Researcher: The target is a HEPN domain-containing protein from Frankiaceae, with this sequence: MSVMTPLEWQSVASERSRDAEVLHQAERSLAAAYMAWYTVECLAKALIAARGGTPPTGSGAGHDLALLLDLAGFRRSDFSVDIRTHYEQRTVGMRYEYEGTERHREQFRAAVDLAGRLTTRLRRVSARRDR

The starting binder is a 90-residue minibinder: EDEDLLDLEDDEFNNFMLQFDFFADDNDGDLEAAKEDIKSYFKSLIDDLLDDDDDDDDDDDAEVEAEYTDIFEDMFEEIEAVFRRRRRRR

Predicted complex (target, then binder):
């Protein structure tokens, strides 16, 4: 498999963000959160690639948000305890939940927070590379 | 015309729209309180960028801070206008 560019990863993240937004507006909180976490994964991979690394894409490491954020250049202290709790506890198993709308809204919000941080950092890193 | 920076600014805008909506909901529709929340978020983003710098003597940190402050203020003015239009149309 060829290595995806930062722009390709960012494009996937943008599409998942649009998916998450549609689901959120339709009050599909679990699905919105699930897609928003994929946005975070893809943005972290874009940032890893933009820094010259090779983002993990396997079934284990490719979904390990704590690992991805570390490889993307973030320290755990860069995030509040609340945000860390959400991304460290996120598993693909959340897709089997069917109750807990408030918890799902909290997950979506945490993912949106992280996506904003990653997008801003990616823009800064991209600007450095153009210098 | 195909600048990565421009695409990322659109993604940032949409992201901040979602966050402002959450901040407004937290404050029971008090947009002034929500404005303080998103300003705090912007500050944390800028702090993250400054923490990642090479520590050169050139005022790069001040330039980065000023640049992103302007960007986020411009974005927020647009965001606030959208939310004010929504409230007027009810």
């Amino acid at each position: 498999m060829s290595v995806m560019t930062p722009l390709e990863w960012q494009s996937v993240a943008s599409e998942r963000s649009r998916d998450a937004e549609v689901l959120h507006q339709a009050e599909r909180s679990l699905a919105a959160a699930y897609m928003a976490w994929y946005t975070v994964e893809c943005l972290a991979k874009a940032l890893i690639a933009a820094r010259g690394g090779t983002p993990p894409t396997g079934s284990g490491a490719g979904h390990d948000l704590a690992l991805l954020l570390d490889l993307a250049g973030f320290r755990r202290s860069d995030f509040s305890v609340d945000i860390r709790t959400h991304y460290e506890q996120r598993t693909v198993g959340m897709r089997y939940e069917y109750e807990g709308t408030e918890r799902h809204r909290e997950q979506f919000r945490a993912a949106v927070d992280l996506a904003g941080r990653l997008t801003t950092r990616l823009r800064r890193v991209s600007a450095r590379r153009d210098r | 015309e195909d600048e990565d920076l421009l695409d990322l600014e659109d993604d940032e805008f949409n992201n901040f729209m979602l966050q402002f909506d959450f901040f407004a909901d937290d404050n029971d529709g008090d947009l002034e309180a929500a404005k303080e929340d998103i300003k705090s978020y912007f500050k944390s983003l800028i702090d993250d960028l400054l923490d990642d710098d090479d520590d050169d003597d050139d005022d790069d940190d001040a330039e980065v801070e000023a640049e992103y402050t302007d960007i986020f203020e411009d974005m927020f003015e647009e965001i606030e206008a959208v939310f004010r239009r929504r409230r007027r149309r009810r």

Where does it sit?

Modeller: On a largely helical, arginine-rich surface. Binder helix 1 runs from target Q10 toward F108 and V112, while helices 2 and 3 meet the target between R117 and R124. Every structure and binding outcome here is computed, and none is measured. Replacements are always in the binder, and the residues they contact are the target's.

Researcher: The first trial makes D11L and N14R in helix 1, and V64D in helix 3. D11 hydrogen-bonds to target Q10 and S14, N14 has no lasting partner, and V64 grazes R124.

Modeller: That is a predicted gain, and all three enter the incumbent, the best design so far. L11 lies against target A13 and S14, R14 pairs with E21, and D64 forms salt bridges with R128 and R131. Both nonpolar contact and charge pairing may contribute.

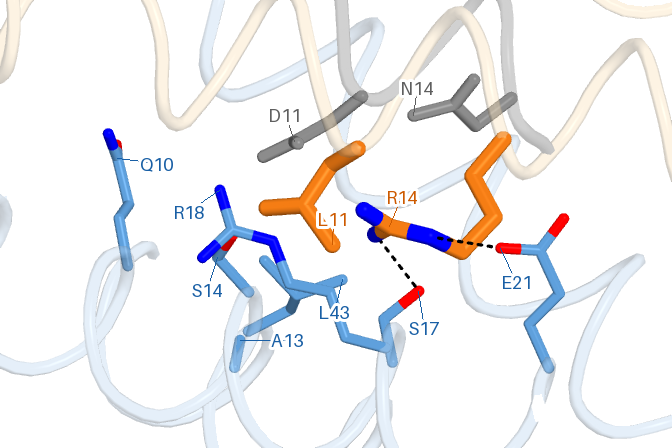
D11L and N14R near target A13, S14 and E21, with old side chains gray, new ones orange and target residues blue. Each close-up shows one of several predicted models, with close polar atoms joined by dashes; some don't hold up in repeat predictions, and the text doesn't count them.

Researcher: What about M17Y, D52W and E63W? M17 brushes target E21, loop residue D52 pairs with R121 and R124, and E63 with R131.

Modeller: The prediction is about level, so the incumbent stays. W52 rests on target R51, R121 and V125, perhaps offsetting the lost salt bridges. Y17 and W63 find no regular partner.

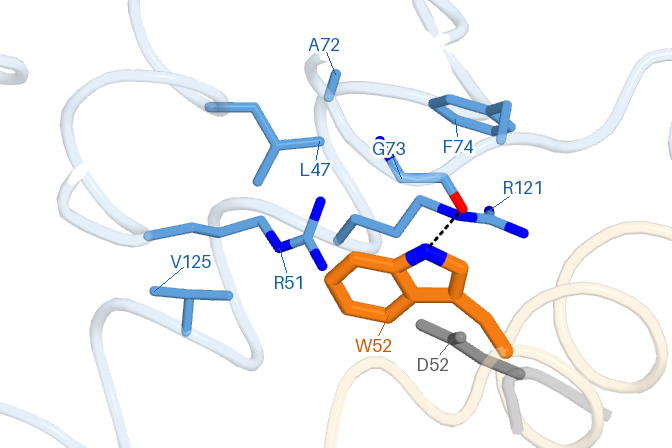
D52W beside target R51, R121 and V125.

Researcher: And L11Q, E63L and I71V? L11 touches target A13 and S14, E63 pairs with R131, and I71 leans on R123.

Modeller: A large predicted loss follows. Q11 hydrogen-bonds to target S17, L63 shifts to R123, and V71 loses contact. Giving up two nonpolar contacts and a salt bridge probably outweighs what is added.

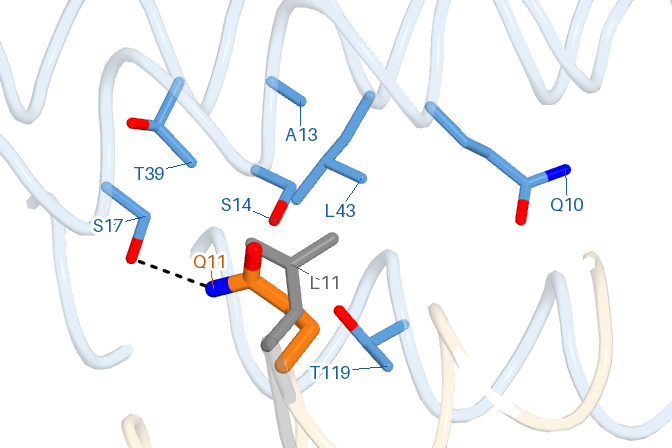
L11Q among target A13, S14 and S17.

Researcher: How do L5A and D7V fare in helix 1? L5 makes no persistent contact, and D7 hydrogen-bonds to target S11.

Modeller: The pair is superior by the score and joins the incumbent. V7 meets target L7 and Q10, while A5 only skims R123. A nonpolar neighbour may suit the target's leucine, though neither replacement is isolated.

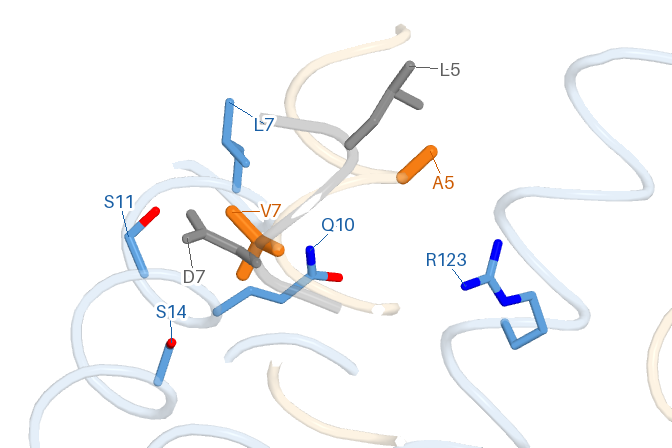
D7V and L5A with target L7, Q10, S11 and R123.

Researcher: Take A5L, L45F and D55E. A5 skims target R123, L45 in helix 2 rests on R117, and D55 grazes R128.

Modeller: This is a poorer predicted binder. F45 covers target G116 and R117, L5 still only skims R123, and E55 has no partner. Binder D48 loses its salt bridge to R121, so the ring may disturb helix 2.

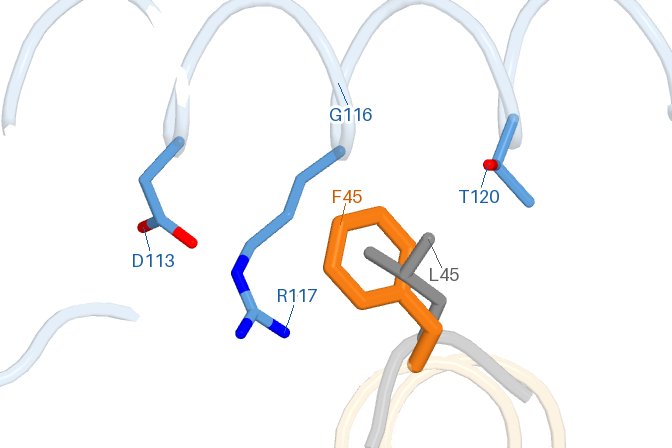
L45F against target G116 and R117.

Researcher: Next come E1R and L49I. E1 is free of the target, and L49 in helix 2 lies across T120, R121 and R124.

Modeller: The prediction hardly moves. I49 keeps those three neighbours, as a similar side chain might, and R1 approaches the like charge of target R129 at no evident cost.

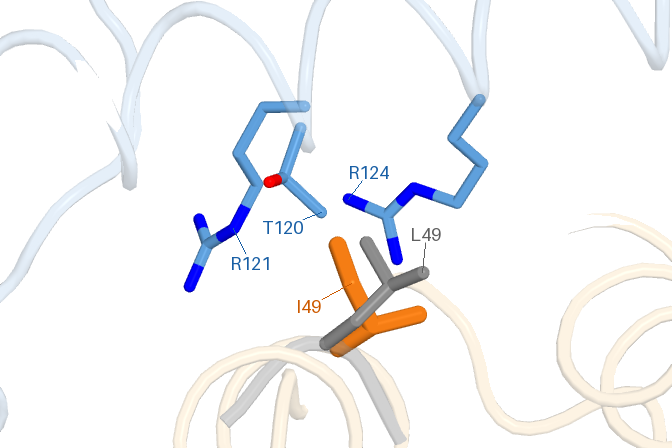
L49I beside target T120, R121 and R124.

Researcher: What of E9R, R14N and D52F? E9 grazes target R123, R14 pairs with E21 and contacts S17 and R18, and D52 bridges R121 and R124.

Modeller: They tie with the incumbent. N14 still hydrogen-bonds to target S17, F52 touches G73 and R121, and R9 stays marginal. Binder R86 now pairs with E21, possibly compensating for the missing arginine.

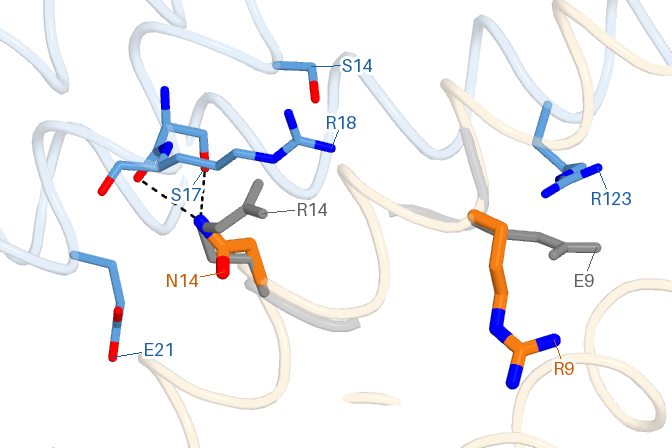
R14N and E9R with target S17, E21 and R123.

Researcher: Suppose E1K, L49I and D52S go together. E1 is unpartnered, L49 spans target T120, R121 and R124, and D52 pairs with both arginines.

Modeller: No real change is predicted. K1 stays free, I49 keeps leucine's contacts, and S52 hydrogen-bonds to target R124. The charge at binder position 52 looks dispensable.

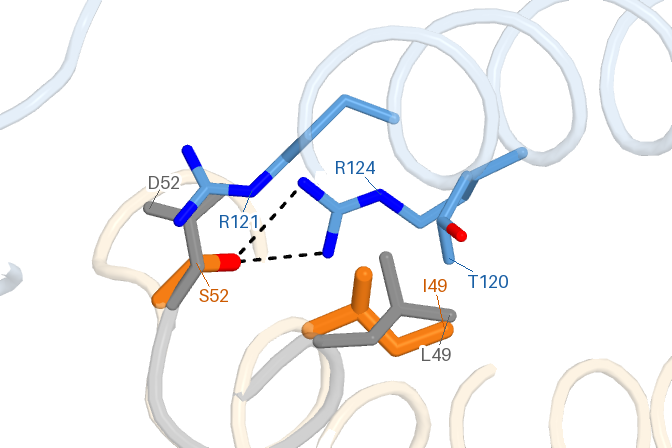
L49I with target T120, R121 and R124.

Researcher: What happens with L18E and Q19L in helix 1? L18 sits against target H24, F108 and V112, and Q19 against V112.

Modeller: The variant is far inferior by the score, and its placement is too uncertain to read contacts from. Pressing a carboxylate onto a hydrophobic patch is the likely cost, although Q19L may share the responsibility.

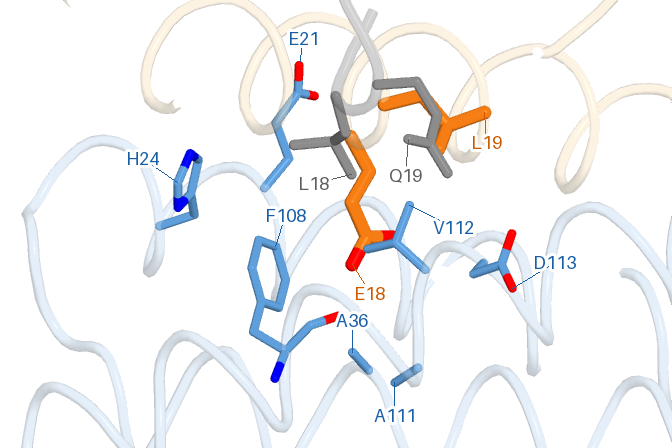
L18E and Q19L, laid onto the earlier design's pose, near target H24, F108 and V112.

Researcher: Consider Y41N, E63L and D64H. Y41 brushes target D113 and G116, E63 pairs with R131, and D64 with R128 and R131.

Modeller: The predicted loss is large. N41 and H64 make only glancing contacts, and L63 has no stable one. Removing two acids that face target arginines plausibly loosens helix 3.

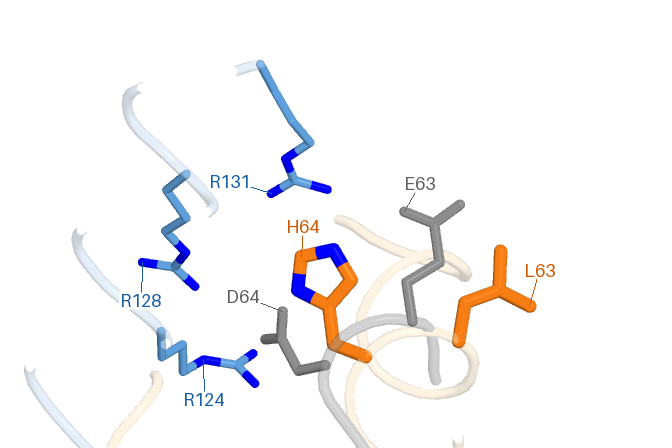
D64H and E63L near target R124, R128 and R131.

Researcher: How about D4E, Q19M and D64S? D4 pairs with target R129, Q19 touches V112, and D64 holds R128 and R131.

Modeller: That makes a poorer predicted binder. E4 keeps target R129 and adds L7 and Q10, and M19 reaches D113, but S64 disengages. The lost acid is again a suspect.

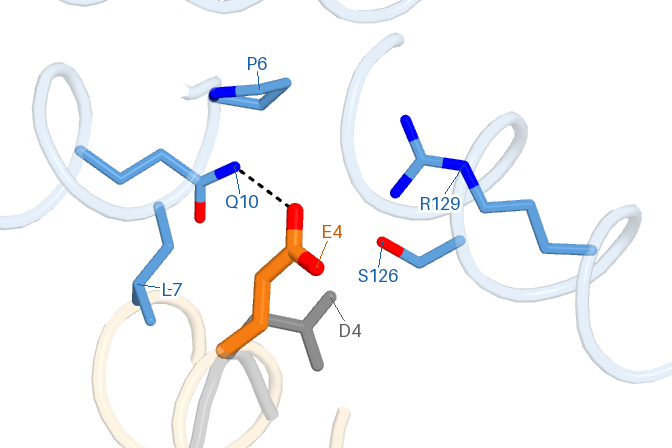
D4E among target L7, Q10 and R129.

Researcher: And D4E with E12L and L18F? D4 pairs with target R129, E12 touches T119 and pairs with R123, and L18 meets H24, F108 and V112.

Modeller: This is a better predicted binder and becomes the incumbent. F18 retains leucine's partners and adds target A20 and E21. E4 also reaches L7, Q10 and S126, while L12 keeps T119 without the salt bridge. The ring probably fills its patch more fully, but the credit belongs to the set.

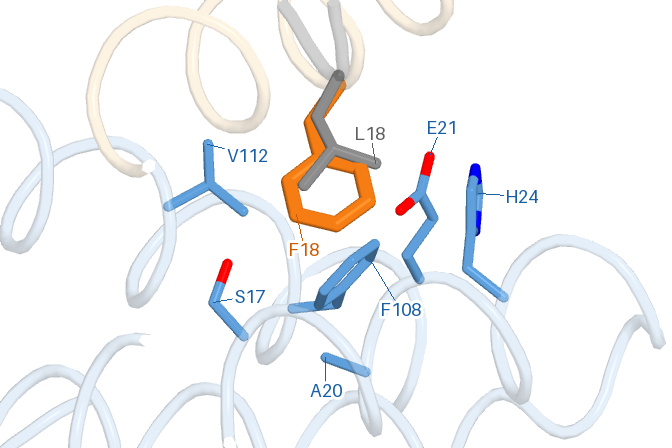
L18F against target A20, E21, H24, F108 and V112.

Researcher: What do L49A and D56A do? L49 covers target T120, R121 and R124, and loop residue D56 has no partner.

Modeller: They leave the prediction essentially unchanged. A56 stays free, and A49 keeps target T120 and a backbone hydrogen bond to R124, so leucine's bulk seems unnecessary.

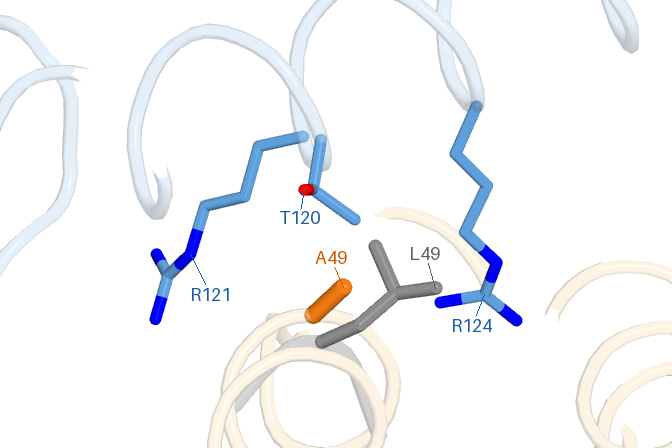
L49A near target T120, R121 and R124.

Researcher: Now L49A comes with D10E and Y68L. L49 has those same partners, D10 bonds to target S14 and R18, and Y68 in helix 3 lies along T120, R123 and R124, with hydrogen bonds to both arginines.

Modeller: Neither gain nor loss is predicted. E10 keeps target R18, A49 touches T120 and R121, and L68 retains T120 and R123. Nonpolar contact may be enough at position 68.

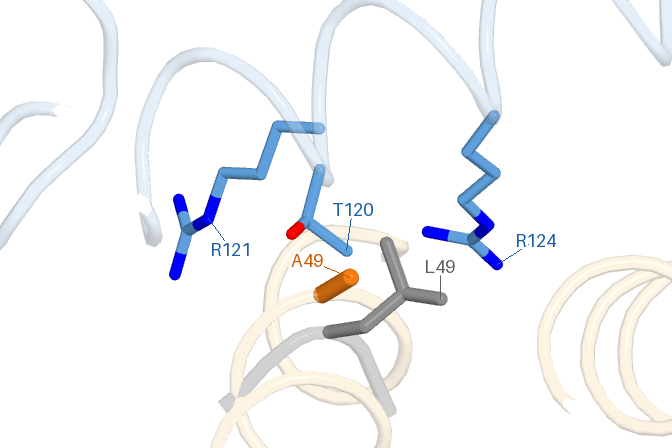
L49A beside target T120, R121 and R124.

Researcher: What follows from R14W, D52Y and Y68E? R14 engages target S17, R18 and E21, D52 pairs with R51, R121 and R124, and Y68 lies along T120, R123 and R124.

Modeller: The result is inferior by the score. W14 keeps only target E21, Y52 touches G73 and R121, and E68 pairs with R123 but leaves T120 and R124. Since other rings at position 52 seem tolerated, positions 14 and 68 are likelier causes.

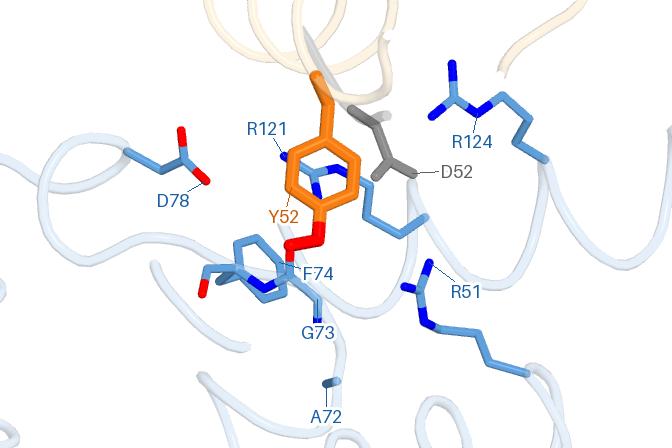
D52Y near target R51, G73 and R121.

Researcher: Then D2S, E9D and L49A? D2 and E9 lack regular partners, and L49 spans target T120, R121 and R124.

Modeller: It is a predicted draw. S2 grazes target S126 and D130, and A49 keeps T120 and its backbone bond. D9 gains a salt bridge to R123 as binder E67 loses one, perhaps an even exchange.

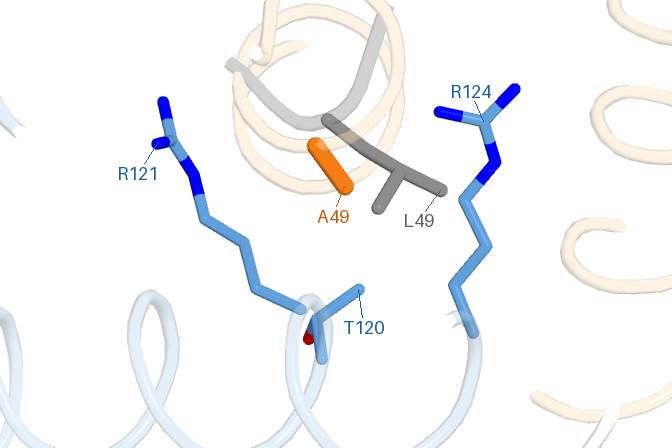
L49A with target T120, R121 and R124.

Researcher: And L11Y with L49Y? L11 touches target S14, and L49 lies over T120, R121 and R124.

Modeller: That is a much poorer predicted binder. Y11 reaches target S17, T39, L43, A115 and T119, and Y49 keeps T120 and R124. Yet binder F18 loses A20, and D21 its hydrogen bond to H24, suggesting that the added bulk displaces helix 1.

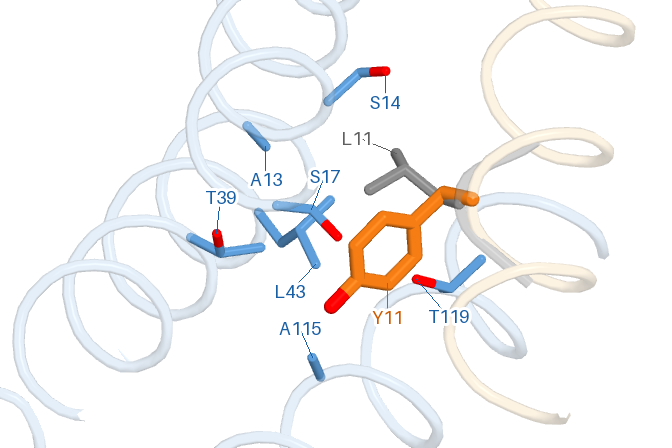
L11Y among target S17, T39, L43, A115 and T119.

Researcher: Which design is best overall?

Modeller: The incumbent, carrying D4E, L5A, D7V, D11L, E12L, N14R, L18F and V64D. It is far superior to the start by the score, with a confidently predicted interface.

Its sequence is: EDEEALVLEDLLFRNFMFQFDFFADDNDGDLEAAKEDIKSYFKSLIDDLLDDDDDDDDDDDAEDEAEYTDIFEDMFEEIEAVFRRRRRRR

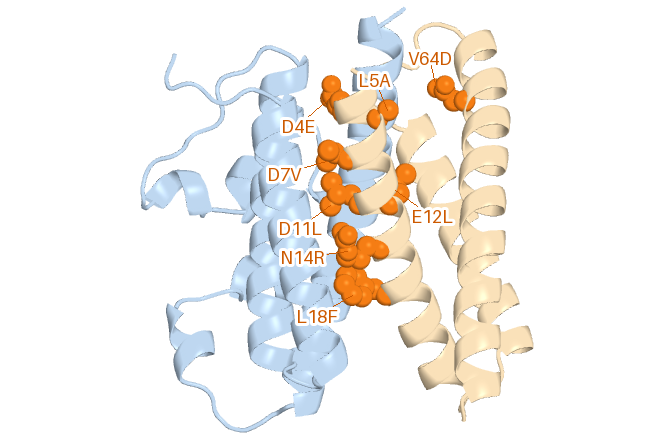
The final complex, with the target pale blue, the binder pale orange and side chains changed from the start as orange spheres.

Researcher: What does this target want from a binder?

Modeller: The predictions favor a largely nonpolar face on helix 1: V7 at target Q10, L8 and L12 at T119, L11 at S14, and F18 and F22 over F108 and V112. They also favor acids toward the target's arginines, notably D64 near R128, with E4 at R129 and D48 at R117 and R121. Binder position 68 appears to suit tyrosine or leucine, while 49 accepts smaller side chains and 52 varied ones.

They disfavor designs with glutamine or tyrosine at binder position 11, glutamate at 18 or 68, tyrosine at 49, or no acid at 64. Every trial combines replacements, so these preferences remain inferences.